Mutating a helical minibinder against an F5/8 type C domain

The starting design is a 75-residue minibinder that rests its first and third helices against the target, an F5/8 type C domain-containing protein. All structures and binding effects here are predicted by computer, not measured in a lab.

Target: MFDLALLSAGACIAEVTSSDVNYPPENIIDGTNETFWTTTGLYPQHFIISFTSPVLIQTVEIKCVNVKGLLVDRSVQNVPEDFERIQKRVLDHVEGQQQTEEFQLADDTTAQHLKFTITSGHDHFAAVYRVHVNGRAVHQSM

Starting design: NPLKERQFFYILLDMYLIYQAIKENKDNPEKVKELIKEMEEILKNAEGMGFSEEQKEIIKEHYEKYMKKIEKILQ

Modelled complex:
């Protein structure tokens, strides 16, 4: 099992609802906890991580600030469409600390795209420092 | 105004980042003093940036919130 949500692994940000050159959404998947993407508009806000091929996902972890309502959806299509809800969380405000939330997914969770929707926040802005997606590429071996 | 809306979010973000830097440097009084001055300057400059009265009040409330938290850290 490997971290699949890395630019170096070929993952990309397929879509984002707000972006800025100083805090681009690629900071979510650059492999460091020191950079971040920030929302620059009203909730809801989302970003989509796309993998190079379908993947089997074991866990997802997000490091963030000011996130309250969080939806995680997956798509198995070759384009980021036809999303299915796989997680819904309300994250606690952690005074003085980043939020860390980990999701154990069902054993057969496959995706080519993951959509993370921030539906509400503990403040007017939210930031995402890292998404870690632990899993493996799907192959045709029987 | 889209530009003004983005500037508003950046002001709130900057206050958060300054507060985080103060927490990380709490044992360095000169750095803390410098960072507090930066937060004060953000509040002062925001008054001249053409924000709505509601936005100005939110910025002031965030400033006051962080200054209270900073006092507790420095005890």
């Amino acid at each position: 099992m490997f971290d699949l949500a890395l630019l170096s692994a070929g993952a990309c940000i397929a879509e984002v609802t707000s972006s800025d050159v100083n805090y681009p959404p690629e900071n979510i998947i650059d492999g460091t906890n020191e950079t971040f993407w920030t929302t620059t508009g009203l909730y809801p806000q989302h970003f989509i991580i796309s993998f190079t091929s379908p993947v089997l996902i074991q866990t997802v972890e997000i490091k963030c600030v000011n996130v309250k309502g969080l939806l995680v959806d997956r798509s198995v299509q070759n384009v980021p469409e036809d999303f299915e809800r796989i997680q819904k969380r309300v994250l606690d405000h952690v005074e003085g600390q980043q939020q860390t939330e980990e999701f154990q997914l069902a054993d057969d969770t496959t995706a080519q795209h993951l959509k993370f929707t921030i539906t509400s926040g503990h403040d007017h802005f939210a930031a995402v420092y890292r998404v870690h997606v632990n899993g493996r590429a799907v192959h045709q071996s029987m | 105004n889209p530009l003004k809306e983005r500037q508003f979010f950046y002001i709130l973000l900057d206050m958060y980042l300054i507060y985080q830097a103060i927490k990380e440097n709490k044992d360095n009084p000169e750095k803390v003093k410098e960072l507090i001055k930066e937060m004060e300057e953000i509040l002062k400059n925001a008054e001249g940036m053409g924000f709505s009265e509601e936005q100005k009040e939110i910025i002031k409330e965030h400033y006051e919130k962080y200054m209270k938290k900073i006092e507790k850290i420095l005890q």

The site is mostly loops. On binder helix 1, Phe9, Leu12, Leu13 and Tyr16 cover a patch that includes the target's Phe36, Thr40, Val65, His124 and Phe125. On helix 3, Lys65 and Lys69 form salt bridges with target Asp123 and Glu95. Each mutant binder is made from the best design so far, the incumbent, and only improvements carry forward.

Q: What do F9E, L13K and K69R do?

A: The predicted effect is strongly negative, and no reliable pose emerges. Binder Phe9 and Leu13 normally cover target Thr40, His124 and Phe125, so charging them plausibly disrupts the packing, though the three mutations are not separated.

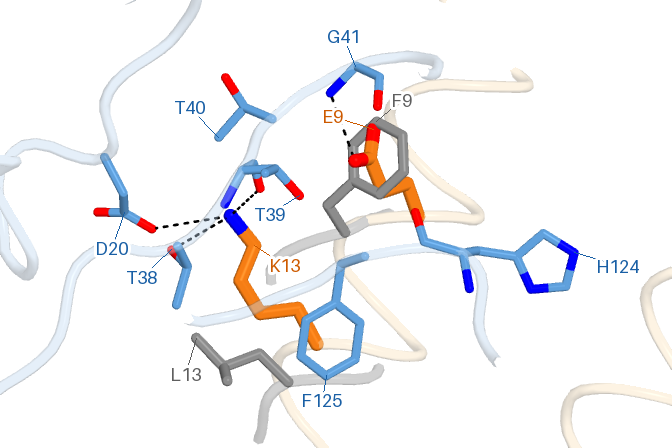
L13K and F9E, with old side chains gray, new ones orange, and target residues including Thr40, His124 and Phe125 blue. Each close-up shows one of several predicted models, with close polar atoms joined by dashes; a bond that most other predictions lack is treated as absent in the text.

Q: How about F9Y with L12V?

A: The predicted effect is negative. Both original residues touch target His124, but the mutant cannot be placed with confidence, so blaming the added hydroxyl or the shorter valine would be guesswork.

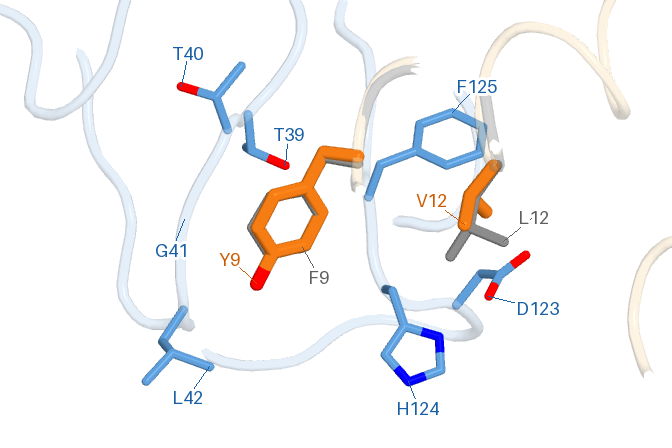
F9Y and L12V near target Thr40, His124 and Phe125.

Q: What comes of D14I and Y16W?

A: The predicted effect is positive, making this the incumbent. Binder Trp16 keeps tyrosine's partners, target Val65 and Phe125, perhaps covering them more fully. Ile14 grazes target Tyr23, where aspartate had no lasting contact. Either could help, despite a lost salt bridge between binder Arg6 and target Asp20.

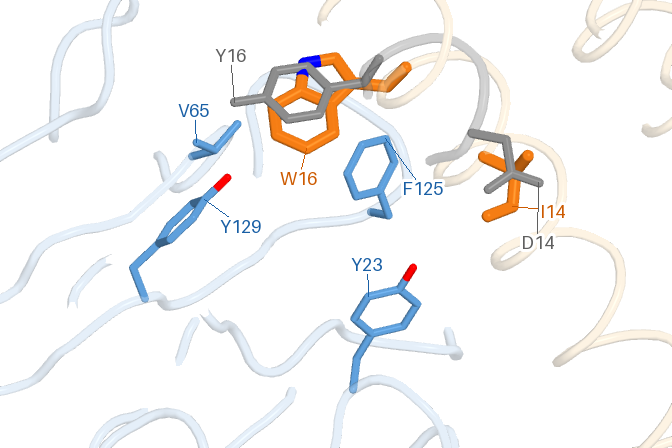
Y16W and D14I with target Tyr23, Val65 and Phe125.

Q: And F9Y, E53D and H62N?

A: Together they have a negative predicted effect. Binder Tyr9 lacks phenylalanine's contact with target Leu42, and Asn62 gives up histidine's hydrogen bond to target Asp123. Either loss may matter, while position 53 stays off the interface.

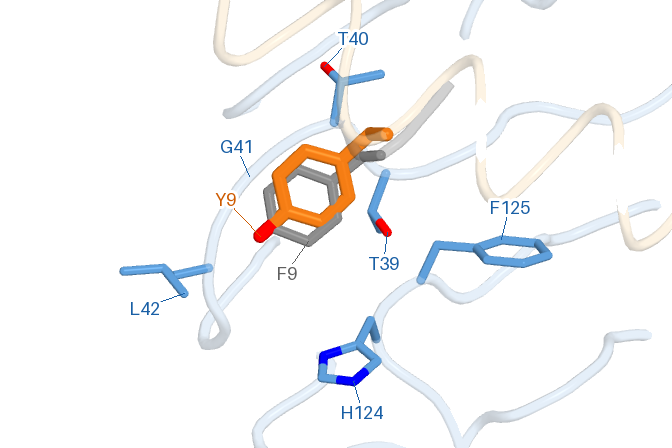
F9Y beside target Thr40, Gly41, Leu42 and His124.

Q: What happens with W16F, Q20L and K23M?

A: The prediction is positive, and all three carry forward. The binder shifts, with Phe16 lying against target Phe125, Ala126 and Ala127. Two previously underused positions join in: Leu20 meets target Phe36 and Val65, and Met23 meets target Val65, Gly96 and Gln97. Binder Tyr19 and Glu24 gain hydrogen bonds to target Glu95 and Tyr129. A longer nonpolar face probably suits this hydrophobic patch.

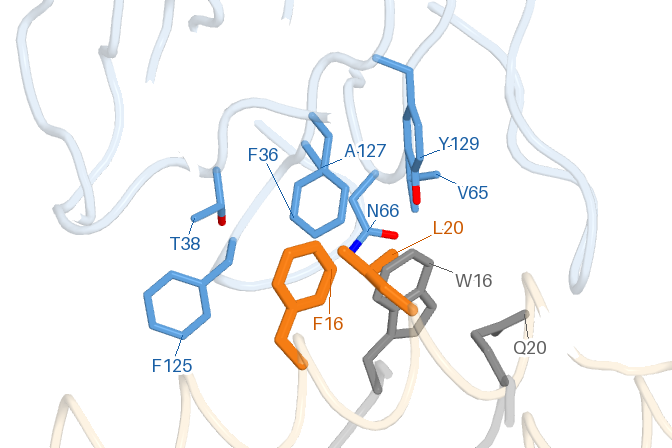
W16F and Q20L among target Phe36, Val65, Phe125 and Ala127.

Q: What does Y19N do alone?

A: Its predicted effect is strongly negative. The binder's tyrosine donates a hydrogen bond to target Glu95, whereas the much smaller asparagine finds no stable partner, presumably for lack of reach or bulk.

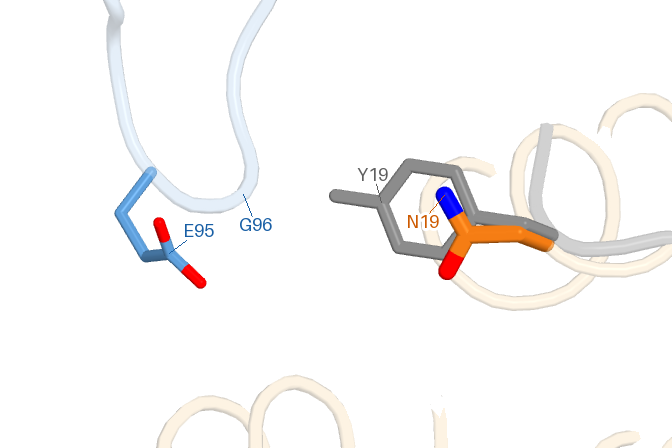
Y19N near target Glu95 and Gly96.

Q: What about Y19H with E24Q?

A: The predicted effect is neutral, so the incumbent stays. Binder His19 also loses the bond to target Glu95, so that bond alone may not explain the asparagine result. Gln24 trades target Tyr129 for the backbone of target Glu34, and binder Lys69 gains a hydrogen bond to target His93, which might compensate.

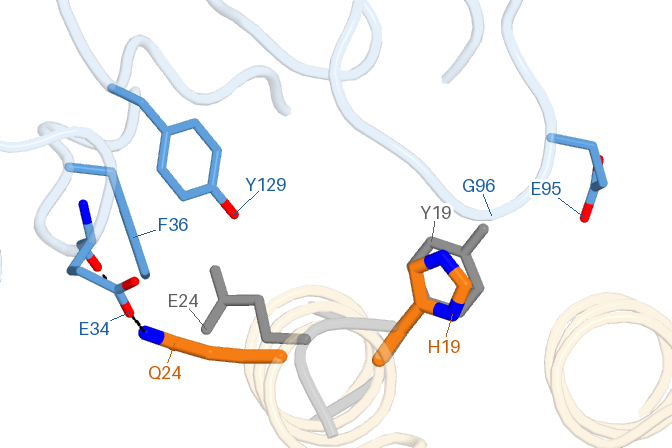
E24Q and Y19H with target Glu34, Glu95 and Tyr129.

Q: How does M23Y fare?

A: It has a large negative predicted effect. Of methionine's target partners, the tyrosine keeps only Gly96. The binder shifts, pulling Phe16 off target Ala126 and Ala127, and Leu20 off target Phe36. A rigid ring seems to fit poorly where a flexible chain sat.

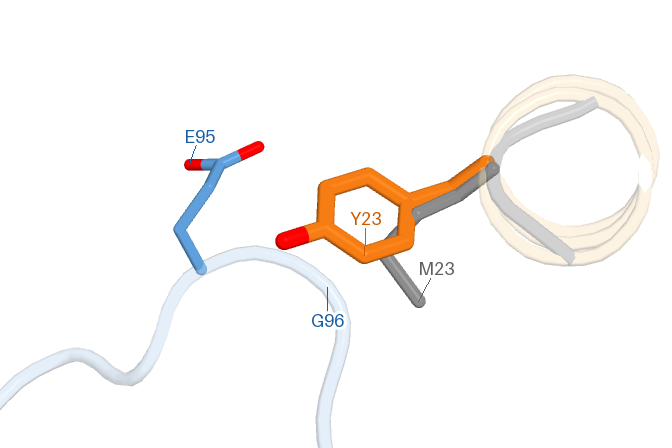
M23Y near target Glu95 and Gly96, with the old binder overlaid on the new pose.

Q: What follows from L17V, K69A and K72Y?

A: Predicted binding is essentially unchanged. Binder Val17 keeps target Tyr23 and Phe36 but loses Thr38. Ala69 drops the salt bridge to target Glu95, which position 72 still touches. New contacts from binder Phe16 to target Val65 and Asn66 may offset the losses.

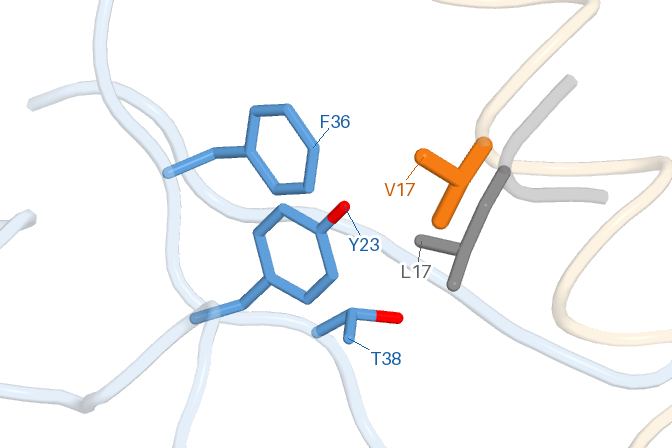
L17V beside target Tyr23, Phe36 and Thr38.

Q: And L13I, F16I and E24V?

A: The prediction is strongly negative, with no dependable pose. The mutations replace two residues resting on target Phe125 and remove the group bonding to target Tyr129. All three newcomers are beta-branched and could also strain the helix.

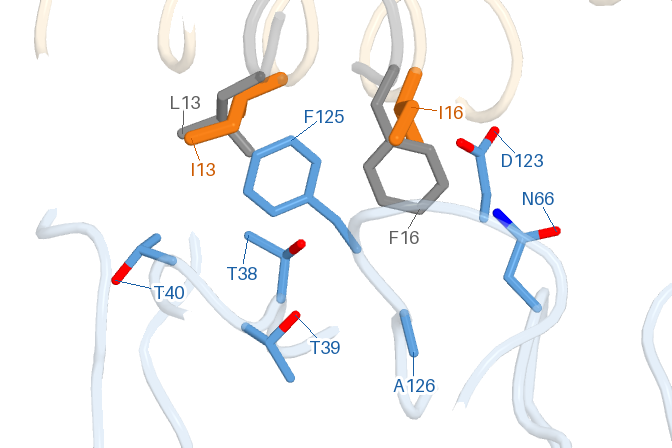
F16I and L13I near target Thr38, Phe125 and Ala126.

Q: What do F16Q and Y66I do?

A: The predicted effect is neutral. Binder Gln16 leaves the Phe125 patch of the target and only brushes its Gly96, while Ile66 loses a hydrogen bond to target Asp123. These losses do not explain a tie, but the binder sits differently, so they say little about the incumbent's pose.

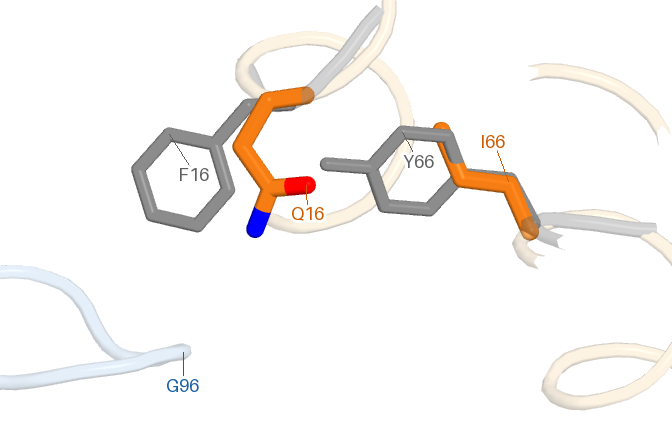
F16Q and Y66I with target Gly96, the old binder superimposed on the new pose.

Q: How about H62E?

A: The predicted effect is positive, and this mutant becomes the incumbent. Like the histidine, binder Glu62 hydrogen-bonds to target His124, and a carboxylate may be the better partner. Yet it sits near the negative charge of target Asp123, which also loses its bond to binder Tyr66, so the contacts do not fully explain the gain.

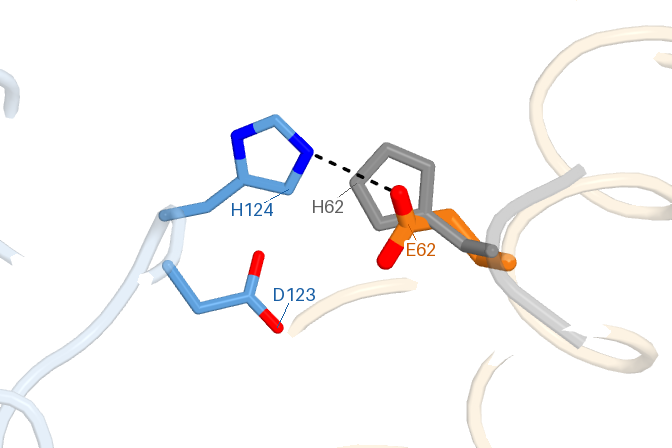
H62E beside target Asp123 and His124.

Q: What comes of L13Y with M49I?

A: The prediction hardly moves. Binder Tyr13 keeps leucine's contact with target Phe125, reaches target Thr40, and hydrogen-bonds to target Asp20 and Thr38. Position 49, in a binder loop, has no regular partner before or after.

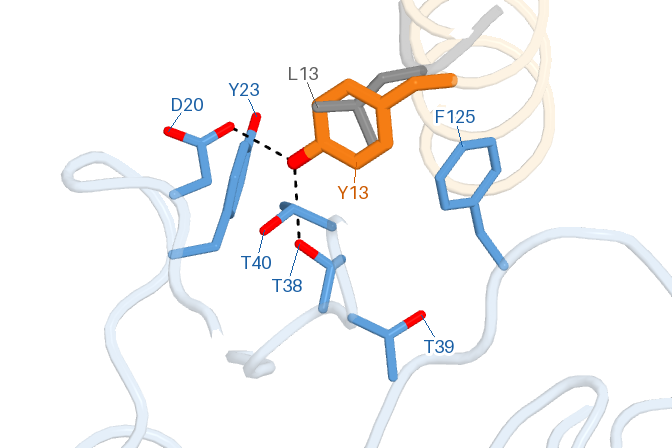
L13Y among target Asp20, Thr38, Thr40 and Phe125.

Q: And L13Y by itself?

A: The predicted effect is again neutral, so M49I is unlikely to be hiding a gain. The same hydrogen bonds form, but binder Leu12 leaves target Phe125 and Leu17 leaves target Phe36. Lost packing and the cost of stripping water from polar groups may cancel the benefit.

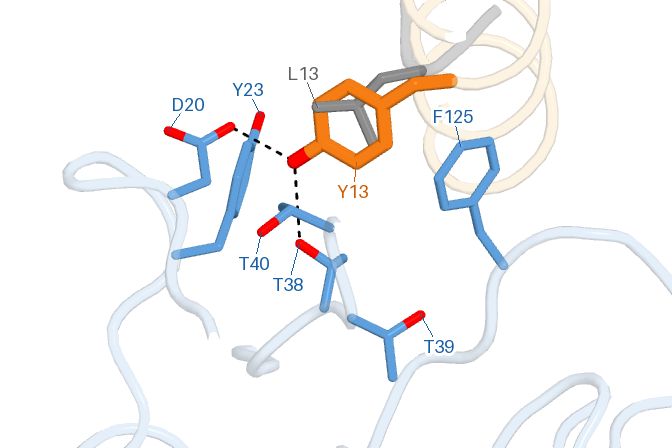
L13Y with target Asp20, Tyr23, Thr38 and Phe125.

Q: What happens with I14N, L43Y and K65R?

A: This set is negative in its predicted effect. Binder Arg65 retains the salt bridge to target Asp123, and the other two positions make no sustained contact. The interface offers no explanation, so the cost may lie in the binder's own fold.

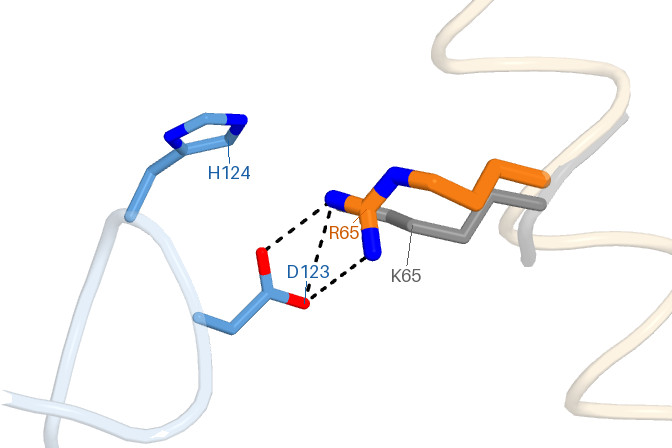
K65R near target Asp123 and His124.

Q: What does Y66M do?

A: There is no appreciable predicted effect. Old and new side chains both just skim target Asp123, and binder Lys69 switches its salt bridge from target Glu95 to that aspartate.

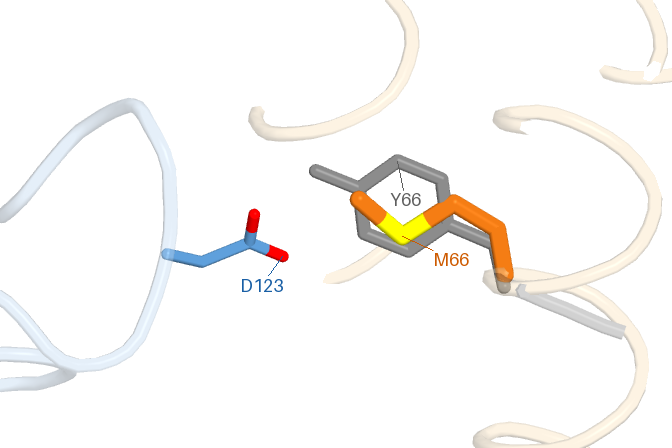
Y66M beside target Asp123.

Q: How do L13M and L20I fare?

A: Their predicted effect is negative. Binder Met13 keeps target Phe125 and adds Thr40, while Ile20 still meets target Phe36 and Val65. No partner is lost, so the cause is unclear, though side-chain shape may matter.

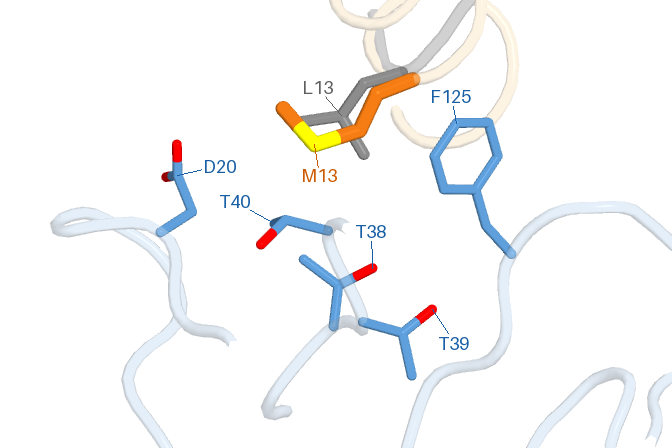
L13M near target Thr38, Thr40 and Phe125.

Q: What about L13Y, I59G and K69F?

A: The predicted effect is neutral. Binder Tyr13 again bonds to target Asp20 and Thr38, and position 59 remains off the interface. Phe69 exchanges a salt bridge for packing against target His93 and Glu95, and binder Tyr19 loses its bond to that glutamate. Gains and losses appear to balance.

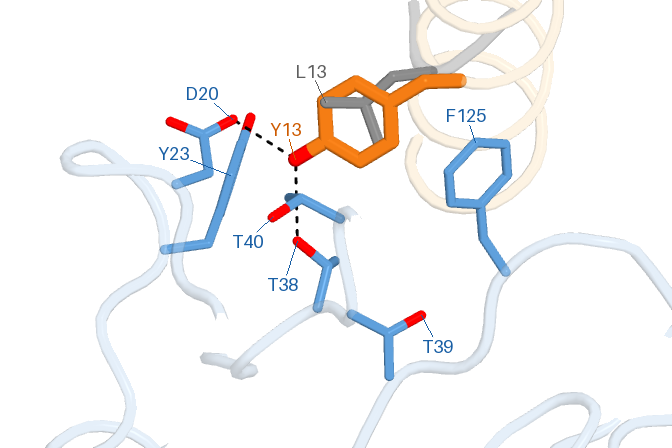
L13Y beside target Asp20, Thr38, Thr40 and Phe125.

The best design overall is the H62E mutant, which differs from the start by D14I, Y16F, Q20L, K23M and H62E. It is predicted to bind far better than the start, with a confidently modelled interface.

Final design: NPLKERQFFYILLIMFLIYLAIMENKDNPEKVKELIKEMEEILKNAEGMGFSEEQKEIIKEEYEKYMKKIEKILQ

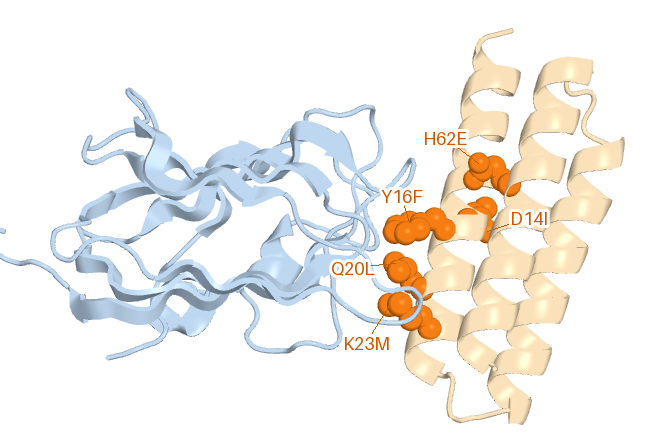
The final complex, with the target pale blue, the binder pale orange, and side chains that differ from the start as orange spheres.

The predictions favor a nonpolar stripe along binder helix 1: Leu12, Leu13 and Phe16 around target Phe125, Leu17 and Leu20 across target Tyr23, Phe36 and Val65, and flexible Met23 at target Gly96. Polar residues border it, with binder Tyr19 reaching target Glu95 and Glu24 reaching target Tyr129. On helix 3, they favor glutamate over histidine at 62, facing target His124. Binder Lys65 and Lys69 pair with target Asp123 and Glu95, though Lys69 appears replaceable.

The predictions argue most clearly against asparagine at binder position 19 and tyrosine at 23. Combined mutations also caution against charges at 9 and 13, and beta-branched residues at 12, 13, 16 and 20. Extra hydrogen bonds from position 13 bring no predicted gain, so preserving the fit of the nonpolar stripe looks more useful than adding contacts.